Reading a nanobody's interface with an Actinomadura sulfotransferase

The target is a sulfotransferase family protein from Actinomadura, and the sequence used here may represent just one domain of it. The binder is a nanobody (VHH) of 122 residues, with the recognition loops CDR1, CDR2 and CDR3.

Target sequence: MNGLARSGTSTLIKRLLNGLQADFPGWSIARECSGRWVAKRCGWGALYGQSAAELRNRLDRFTGSEDAR

Starting nanobody: QVQLVESGGGSVQAGGSLRLSCAASGSDSPPTKMGWYRQAPGKQRELVAAISLSGYITYADFVKGRFTISRDNAKNTVYLQMNSLKPEDTAVYYCKARYLIDPSTGDVKDYWGQGTQVTVSS

The predicted pose of the binder on its target:
């Protein structure tokens, strides 16, 4: 069980999760009880980060297209 | 059709301030990220600041607290308050808006404004 992480989710962690989910709607975003951040996409797999910021950077690099017009 | 309208550029003395605005229109969905880039003559376009739909902010290192980015989601408008301007800040400033194209894949598309000139004289 990982109830401490689930029951101890702070307002900050909830806001970070909601922000990532809003900014990357094709991904399912969660924070594991280990403290690891994960983004999953059906049929593809997962990206990981040690922090919300690290995961965000990986999502930006994976999904972004700097030359789209 | 997405359109970006930039305003607020101009000429100012070193140490002065300017406020840039960029309004995005033409889509039913809000952009997931908006930001400012700049390009000086002979240089590559570089990030200045970006802000996501959820309010996550990134600044380039050279900003050093002099610029503040903000966003009005109701108007799909991004602002860049530029203080303590230096001659090195002289460049064309471009607005960029990122939109979600395919919710199932997360694919995005970036749109660019026409650019607004900022000139800082010593």
């Amino acid at each position: 069980m990982n109830g401490l992480a689930r029951s101890g989710t702070s307002t900050l962690i909830k806001r970070l999760l909601n922000g990532l989910q809003a900014d990357f709607p094709g991904w399912s975003i969660a924070r594991e009880c280990s403290g690891r951040w994960v983004a999953k996409r059906c049929g593809w797999g997962a990206l990981y980060g040690q922090s919300a910021a690290e995961l965000r950077n990986r999502l930006d690099r994976f999904t972004g297209s700097e030359d789209a017009r | 059709q997405v359109q970006l309208v930039e305003s607020g550029g101009g000429s100012v003395q070193a140490g002065g301030s300017l406020r840039l605005s960029c309004a995005a229109s033409g889509s039913d969905s809000p952009p997931t990220k908006m930001g400012w880039y700049r390009q000086a003559p002979g240089k590559q376009r570089e990030l200045v600041a970006a802000i996501s739909l959820s309010g996550y902010i990134t600044y380039a290192d050279f900003v050093k607290g002099r610029f503040t980015i903000s966003r009005d989601n109701a108007k799909n408008t991004v602002y860049l308050q530029m203080n303590s301007l230096k001659p090195e800040d002289t460049a064309v400033y471009y607005c960029k808006a990122r939109y979600l194209i395919d919710p199932s894949t997360g694919d995005v598309k970036d749109y660019w404004g026409q650019g607004t000139q900022v000139t800082v004289s010593s």

Residues are numbered sequentially along each chain, not by an antibody scheme. The site on the target includes helical residues Gly19, Ala22, Asp23, Arg56, Asp60, Thr63 and Gly64, the strand residue Arg41, and loop residues Phe24 to Trp27 and Glu66.

Every structure and every effect on binding described here is computed rather than measured. Each mutant is built from and compared with the parent sequence, meaning the best design so far. All mutations are in the nanobody.

What happens when L100A shortens a leucine in CDR3? The starting nanobody has no reliably modelled position on the target, so Leu100 has no known partner. Predicted binding is improved, and the mutant becomes the parent sequence. The nanobody now settles into a defined pose, with Ala100 resting against the target's Pro25. A methyl group may let the loop approach this proline more easily than a bulky leucine does, though there is no earlier pose for comparison.

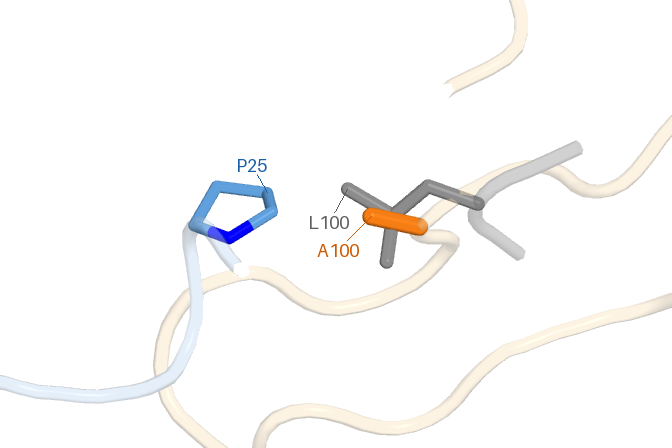
L100A beside the target's Pro25, with the old side chain in gray, the new one in orange and target residues in blue. Only one of the repeated predictions is pictured each time, with dashes for its possible hydrogen bonds; only those that persist from model to model count as bonds in the text.

How does the nanobody respond to S54N+G106T? Ser54 in CDR2 lies against the target's Gly19 and hydrogen bonds to its Asp23 through both backbone and side chain. Gly106 in CDR3 only grazes the target's Gly26, Trp27, Arg41 and Thr63. The modelled interaction gets much weaker, and the parent sequence stays. The mutant cannot be placed on the target with confidence. Both mutations enlarge a small residue close to the target, so crowding is plausible, but either could be responsible.

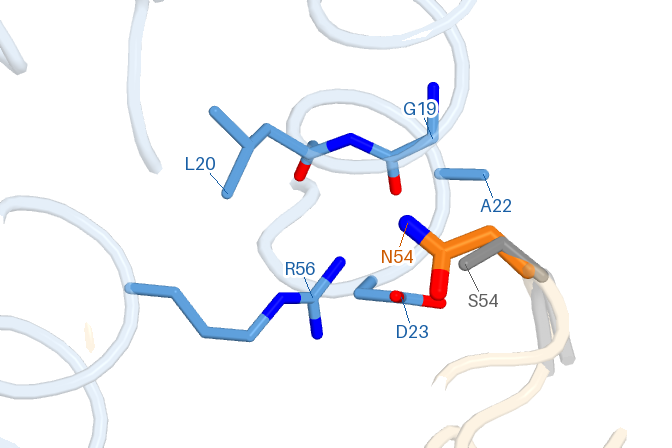
S54N, with the mutant laid onto the earlier design's pose, near the target's Gly19, Leu20, Ala22, Asp23 and Arg56.

What do the aromatic rings of T32W+P103F do? Thr32 in CDR1 sits against the target's Asp23 and Pro25, while Pro103 in CDR3 shares a backbone hydrogen bond with the target's Gly26. This mutant is far inferior by the score and is dropped. Again, no dependable pose emerges. Tryptophan may be too large for the space that threonine fills, or phenylalanine may disturb CDR3, and the pair cannot distinguish these possibilities.

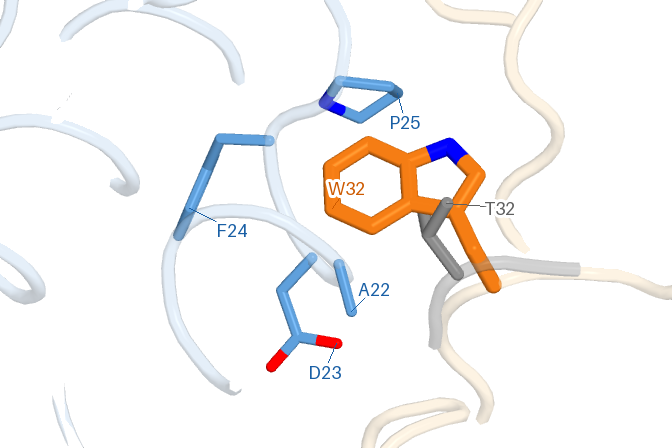
T32W alongside the target's Ala22, Asp23, Phe24 and Pro25.

Where does Y56R lead? The nanobody's Tyr56, in CDR2, lies against an arginine that happens to share its number, the target's Arg56. Predicted binding is sharply reduced, so the tyrosine is kept. The mutant has no well-defined place on the target. An aromatic ring is a good neighbor for arginine's long, flat-ended side chain, and the mutation probably trades that packing for repulsion between positive charges.

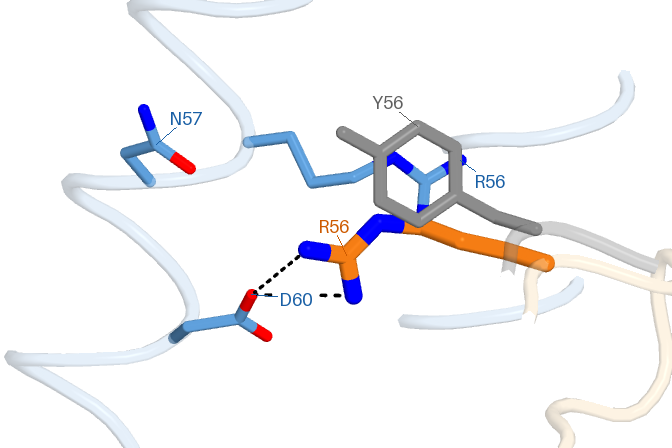
Y56R near the target's Arg56, Asn57 and Asp60.

Does it matter if D110N turns an acid into an amide? Asp110 in CDR3 has no consistent contact with the target. The mutant outperforms the parent sequence in silico and replaces it. Asn110 hydrogen bonds to the backbone of the target's Thr63 and Glu66. Elsewhere, the nanobody's Ser52 now leans on the target's Asp23, and the nanobody's Arg98 bonds to the backbone of that aspartate and lies against the target's Phe24. This part of the target is acidic, with Asp60, Glu66 and Asp67 nearby, so shedding a negative charge likely lets the loop sit closer.

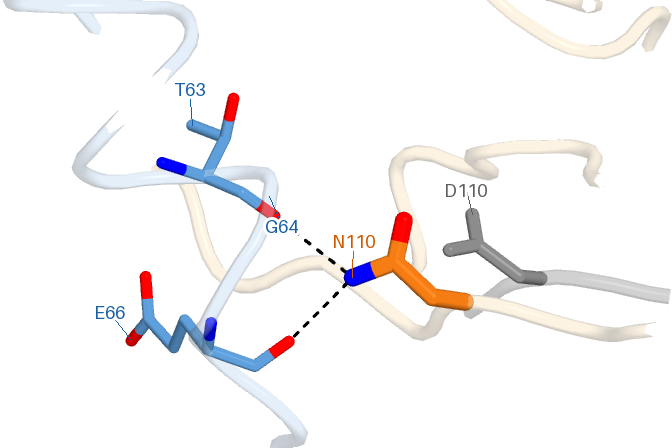
D110N next to the target's Thr63, Gly64 and Glu66.

What about removing an acid from CDR1 with D28T? Asp28 makes no lasting contact with the target. Predicted binding is essentially unchanged, and the parent sequence is retained. Thr28 finds no partner either, which suggests that charge matters little this far from the interface.

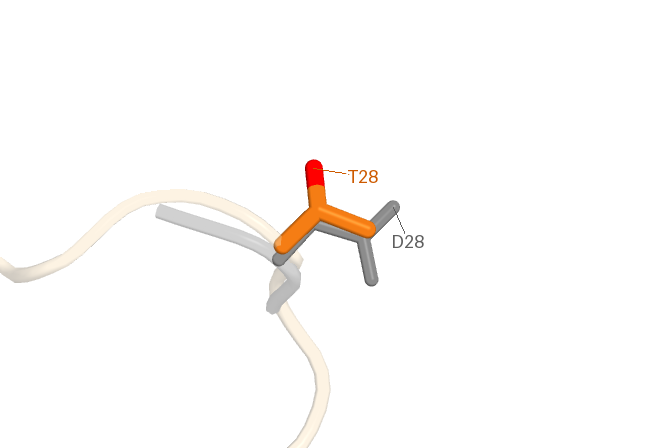
D28T, with no target residue close enough to be drawn.

How much difference does S104G make? Ser104 in CDR3 just brushes the target's Gly26 and Cys42. The two designs are about level by the score, so serine stays. Gly104 has no regular contact with the target. The serine's light touch apparently contributes little, and the added flexibility of glycine brings no evident gain.

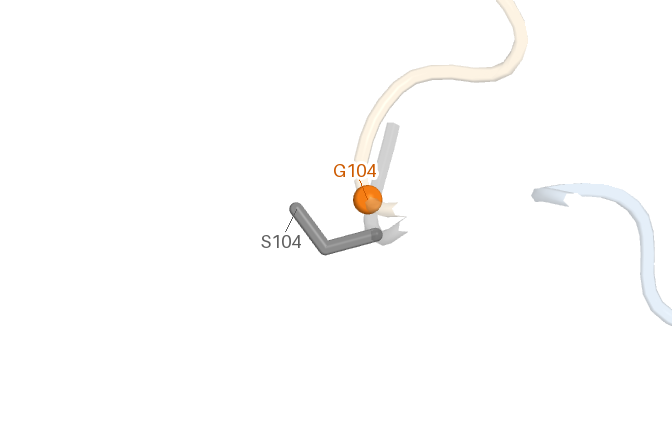
S104G, where no target residue lies near enough to appear.

What follows when N110Y exchanges the amide for a ring? Asn110 hydrogen bonds to the target's backbone at Thr63 and Glu66. The modelled interaction is about as strong as before, and the mutation is not adopted. Tyr110 instead rests on the target's Gly64 and Asp67, while the nanobody's Arg98 loses its hydrogen bond to the target's Thr63. New packing may offset the lost bonds. It also appears that being uncharged matters more here than being asparagine.

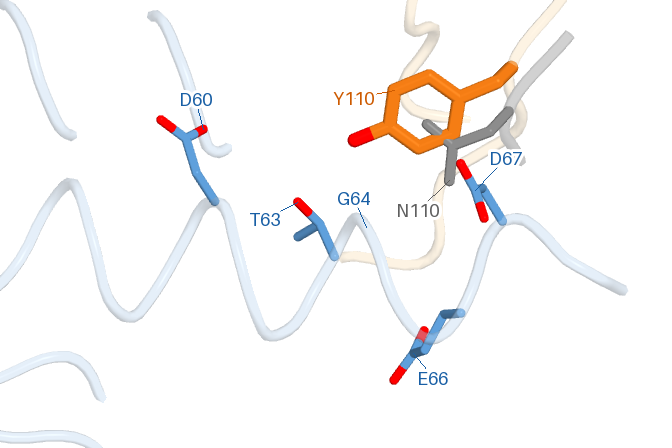
N110Y among the target's Asp60, Thr63, Gly64, Glu66 and Asp67.

What is the effect of D102G, which strips a side chain from CDR3? Asp102 has no stable partner on the target. The mutant performs much like the parent sequence in silico and is set aside. Gly102 makes only glancing contact with the target's Pro25. Unlike the acid at position 110, this one seems to cost nothing, so the value of removing a charge probably depends on its surroundings.

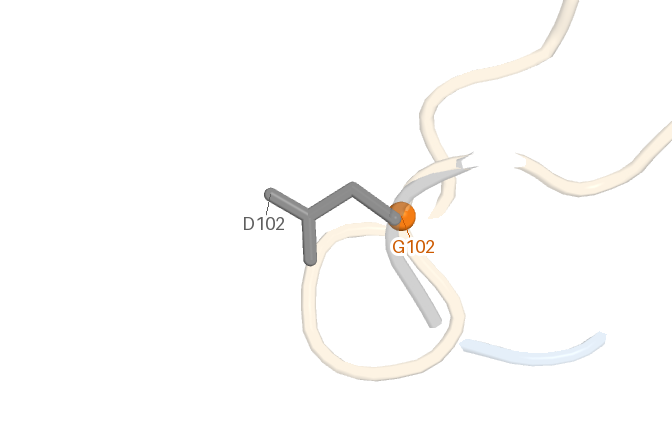
D102G, shown without target residues because none is close enough.

How does K109H fare? Lys109 in CDR3 sits near the target's Arg69, putting like charges close together. Predicted binding hardly moves, and lysine remains. His109 lies against the target's Ala68, as does the nanobody's Tyr111. The nanobody's Asn110 gains packing with the target's Glu66 and a backbone hydrogen bond with its Ala68. These contacts do not explain the flat result, although the end of the target chain may be too mobile for them to count for much.

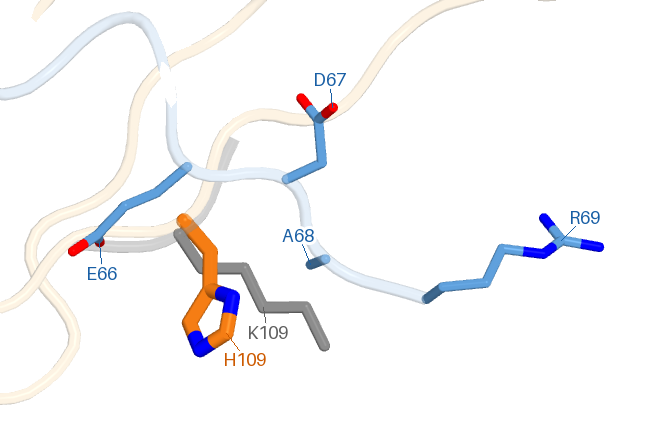
K109H by the target's Glu66, Asp67, Ala68 and Arg69.

What if N110Q lengthens the amide by one carbon? In the parent sequence, Asn110 reaches the backbone of the target's Thr63 and Glu66. The mutation is computed to be roughly neutral and is not carried forward. Gln110 touches and hydrogen bonds to the target's Asp67 instead. Asparagine, tyrosine and glutamine thus do similarly well through different contacts, which supports the idea that their shared lack of charge is what suits this spot.

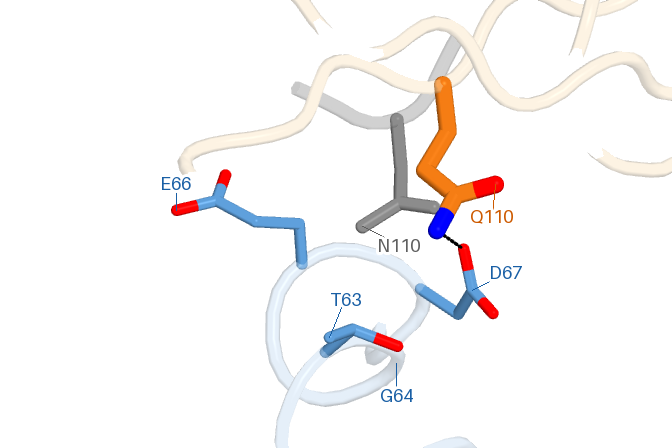
N110Q with the target's Thr63, Gly64, Glu66 and Asp67.

What comes of T105S+N110D, both in CDR3? Thr105 uses its backbone to hydrogen bond to the target's Arg41, and Asn110 bonds to the target's backbone at Thr63 and Glu66. The combination is computed to be unfavorable, leaving the parent sequence in place. Ser105 preserves the bond to Arg41, but Asp110 has no steady contact. The nanobody's Arg98 also loses its salt bridge to the target's Asp60, its bond to the backbone of Asp23 and its packing with Phe24. Since this partly reverses the gains of D110N, the restored charge is the likelier cause, though T105S is not tested alone.

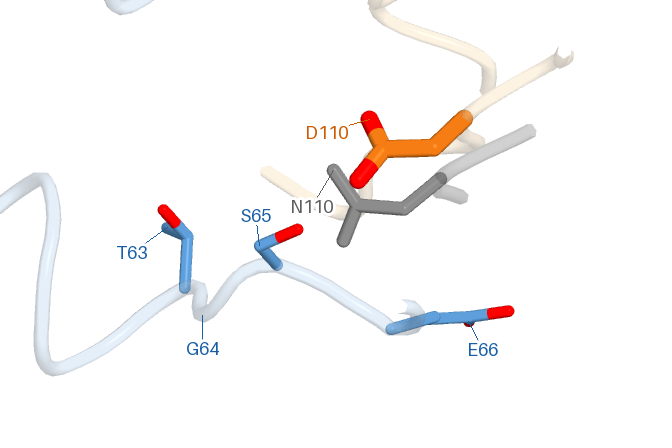
N110D beside the target's Thr63, Gly64, Ser65 and Glu66.

And how does CDR3 take Y99L+P103R? Tyr99 has no persistent contact with the target, and Pro103 makes a backbone hydrogen bond with the target's Gly26. The mutant is superior by the score, and both mutations enter the parent sequence. Leu99 still has no partner. Arg103 keeps the backbone bond and also lies along the target's Pro25, while the nanobody's Ala100 loses its contact there. Arginine's long stem may cover the proline well, or leucine may help shape the loop, so neither gets sole credit. Proline is evidently not required at position 103.

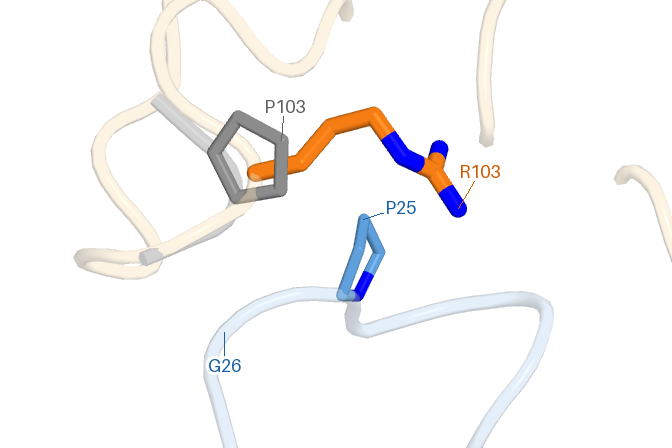
P103R at the target's Pro25 and Gly26.

What changes when G106L supplies a hydrophobic side chain? Gly106 lightly skims the target's Pro25, Gly26, Trp27 and Arg41. The mutant underperforms in silico, so glycine is kept. Leu106 does nestle against Trp27 and Arg41, but other contacts disappear. The nanobody's Arg98 loses its hydrogen bond to the target's Thr63, its Arg103 loses the backbone bond to Gly26, and its Asp107 loses a salt bridge to Arg41. Glycine's small size or flexibility probably lets its neighbors reach their partners, which also fits the earlier mutant containing G106T.

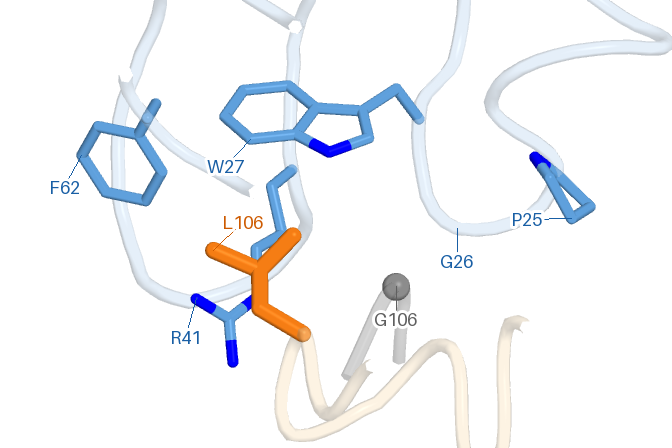
G106L near the target's Pro25, Gly26, Trp27, Arg41 and Phe62.

How do two polar replacements, L53N+V108H, play out? The backbone of Leu53 in CDR2 hydrogen bonds to the target's Asp23, and Val108 in CDR3 sits against the target's Thr63. Predicted binding is greatly reduced, and neither mutation is kept. Yet Asn53 retains the backbone bond, His108 still meets Thr63, and the nanobody's Ala100 regains contact with the target's Pro25. The contacts leave the drop unexplained, and it cannot be assigned to either mutation alone.

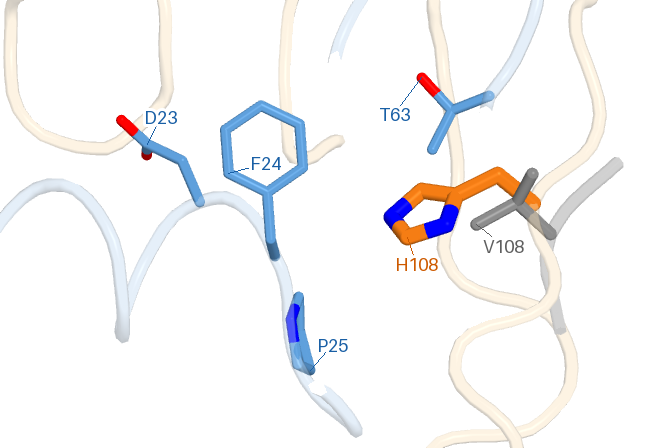
V108H with the target's Asp23, Phe24, Pro25 and Thr63.

What does S54D do in CDR2? Ser54 rests on the target's Gly19 and offers both backbone and side-chain hydrogen bonds to its Asp23. The modelled interaction becomes far weaker, and serine stays. Asp54 keeps the Gly19 contact and the backbone bond, but the side-chain bond gives way to neighboring negative charges, and the pose shifts. Repulsion likely contributes. The earlier mutant containing neutral Asn54 also fares badly, so size may matter too, although that mutant carries a second mutation.

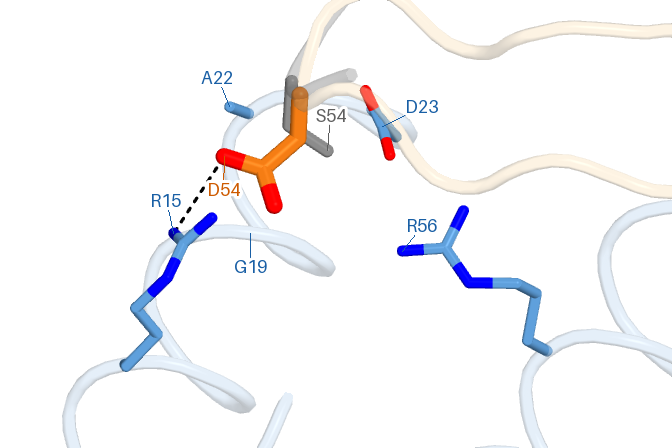
S54D facing the target's Arg15, Gly19, Ala22, Asp23 and Arg56.

What results from the longer, flexible side chain of T32M? Thr32 in CDR1 fits against the target's Asp23 and Pro25. The mutation is computed to be strongly unfavorable and is discarded. Met32 lies against the target's Phe24 and Pro25, while the nanobody's Arg98 loses both its Phe24 contact and its bond to the backbone of Asp23. Methionine seems to intrude on space that Arg98 needs. A size limit would also fit the earlier mutant containing T32W.

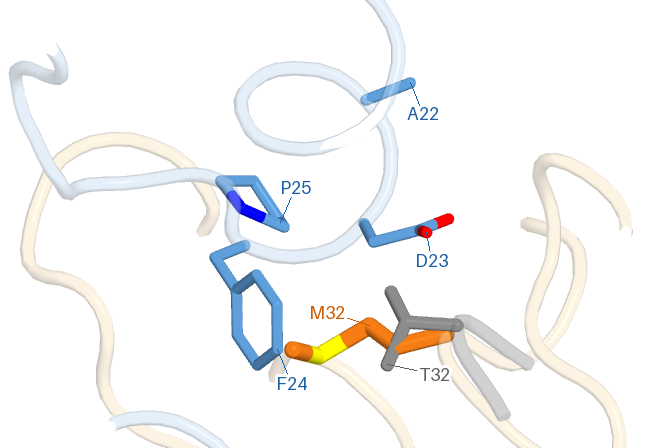
T32M against the target's Ala22, Asp23, Phe24 and Pro25.

The best design overall carries Y99L+L100A+P103R+D110N, all in CDR3. It is far superior to the starting nanobody by the score, and its interface is modelled with confidence.

Final nanobody: QVQLVESGGGSVQAGGSLRLSCAASGSDSPPTKMGWYRQAPGKQRELVAAISLSGYITYADFVKGRFTISRDNAKNTVYLQMNSLKPEDTAVYYCKARLAIDRSTGDVKNYWGQGTQVTVSS

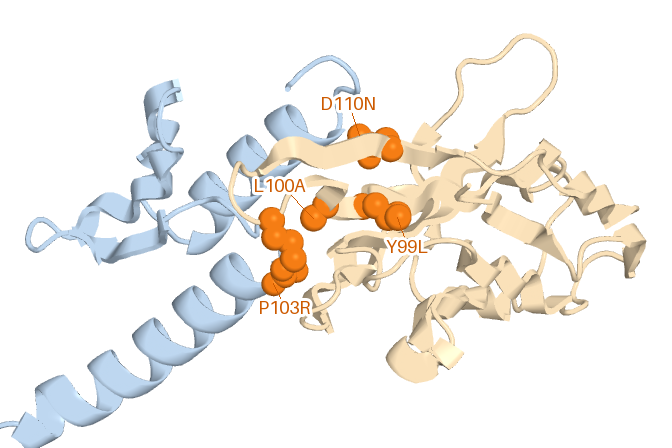
The whole final complex, with the target in pale blue, the nanobody in pale orange and the side chains that differ from the start as orange spheres.

What, then, does this target want from a binder? The predictions favor hydrogen bond donors around the target's Asp23, supplied by the nanobody's Ser52, the backbone of Leu53 and a small, uncharged Ser54. They also favor a compact residue at nanobody position 32 and tyrosine's ring against the target's Arg56. The nanobody's Arg98 appears central, although it is never mutated: it reaches the target's Asp23 backbone, Phe24, Asp60 and Thr63. The nanobody's Lys33 also forms a salt bridge with that Asp60.

Along the rest of CDR3, the predictions favor alanine over leucine at 100, and Arg103, introduced together with Leu99, on the target's Pro25 and Gly26. Glycine at 106 seems to let the Thr105 backbone and the acidic Asp107 engage the target's Arg41, while Val108 covers the target's Thr63. Position 110 does best uncharged, with asparagine, glutamine and tyrosine about equal. The changes tried at 28, 102, 104 and 109 make little predicted difference. The predictions argue against extra bulk at 32 and 106, negative charge at 54 and 110, arginine at 56, and the joint replacement of Leu53 and Val108 with polar residues.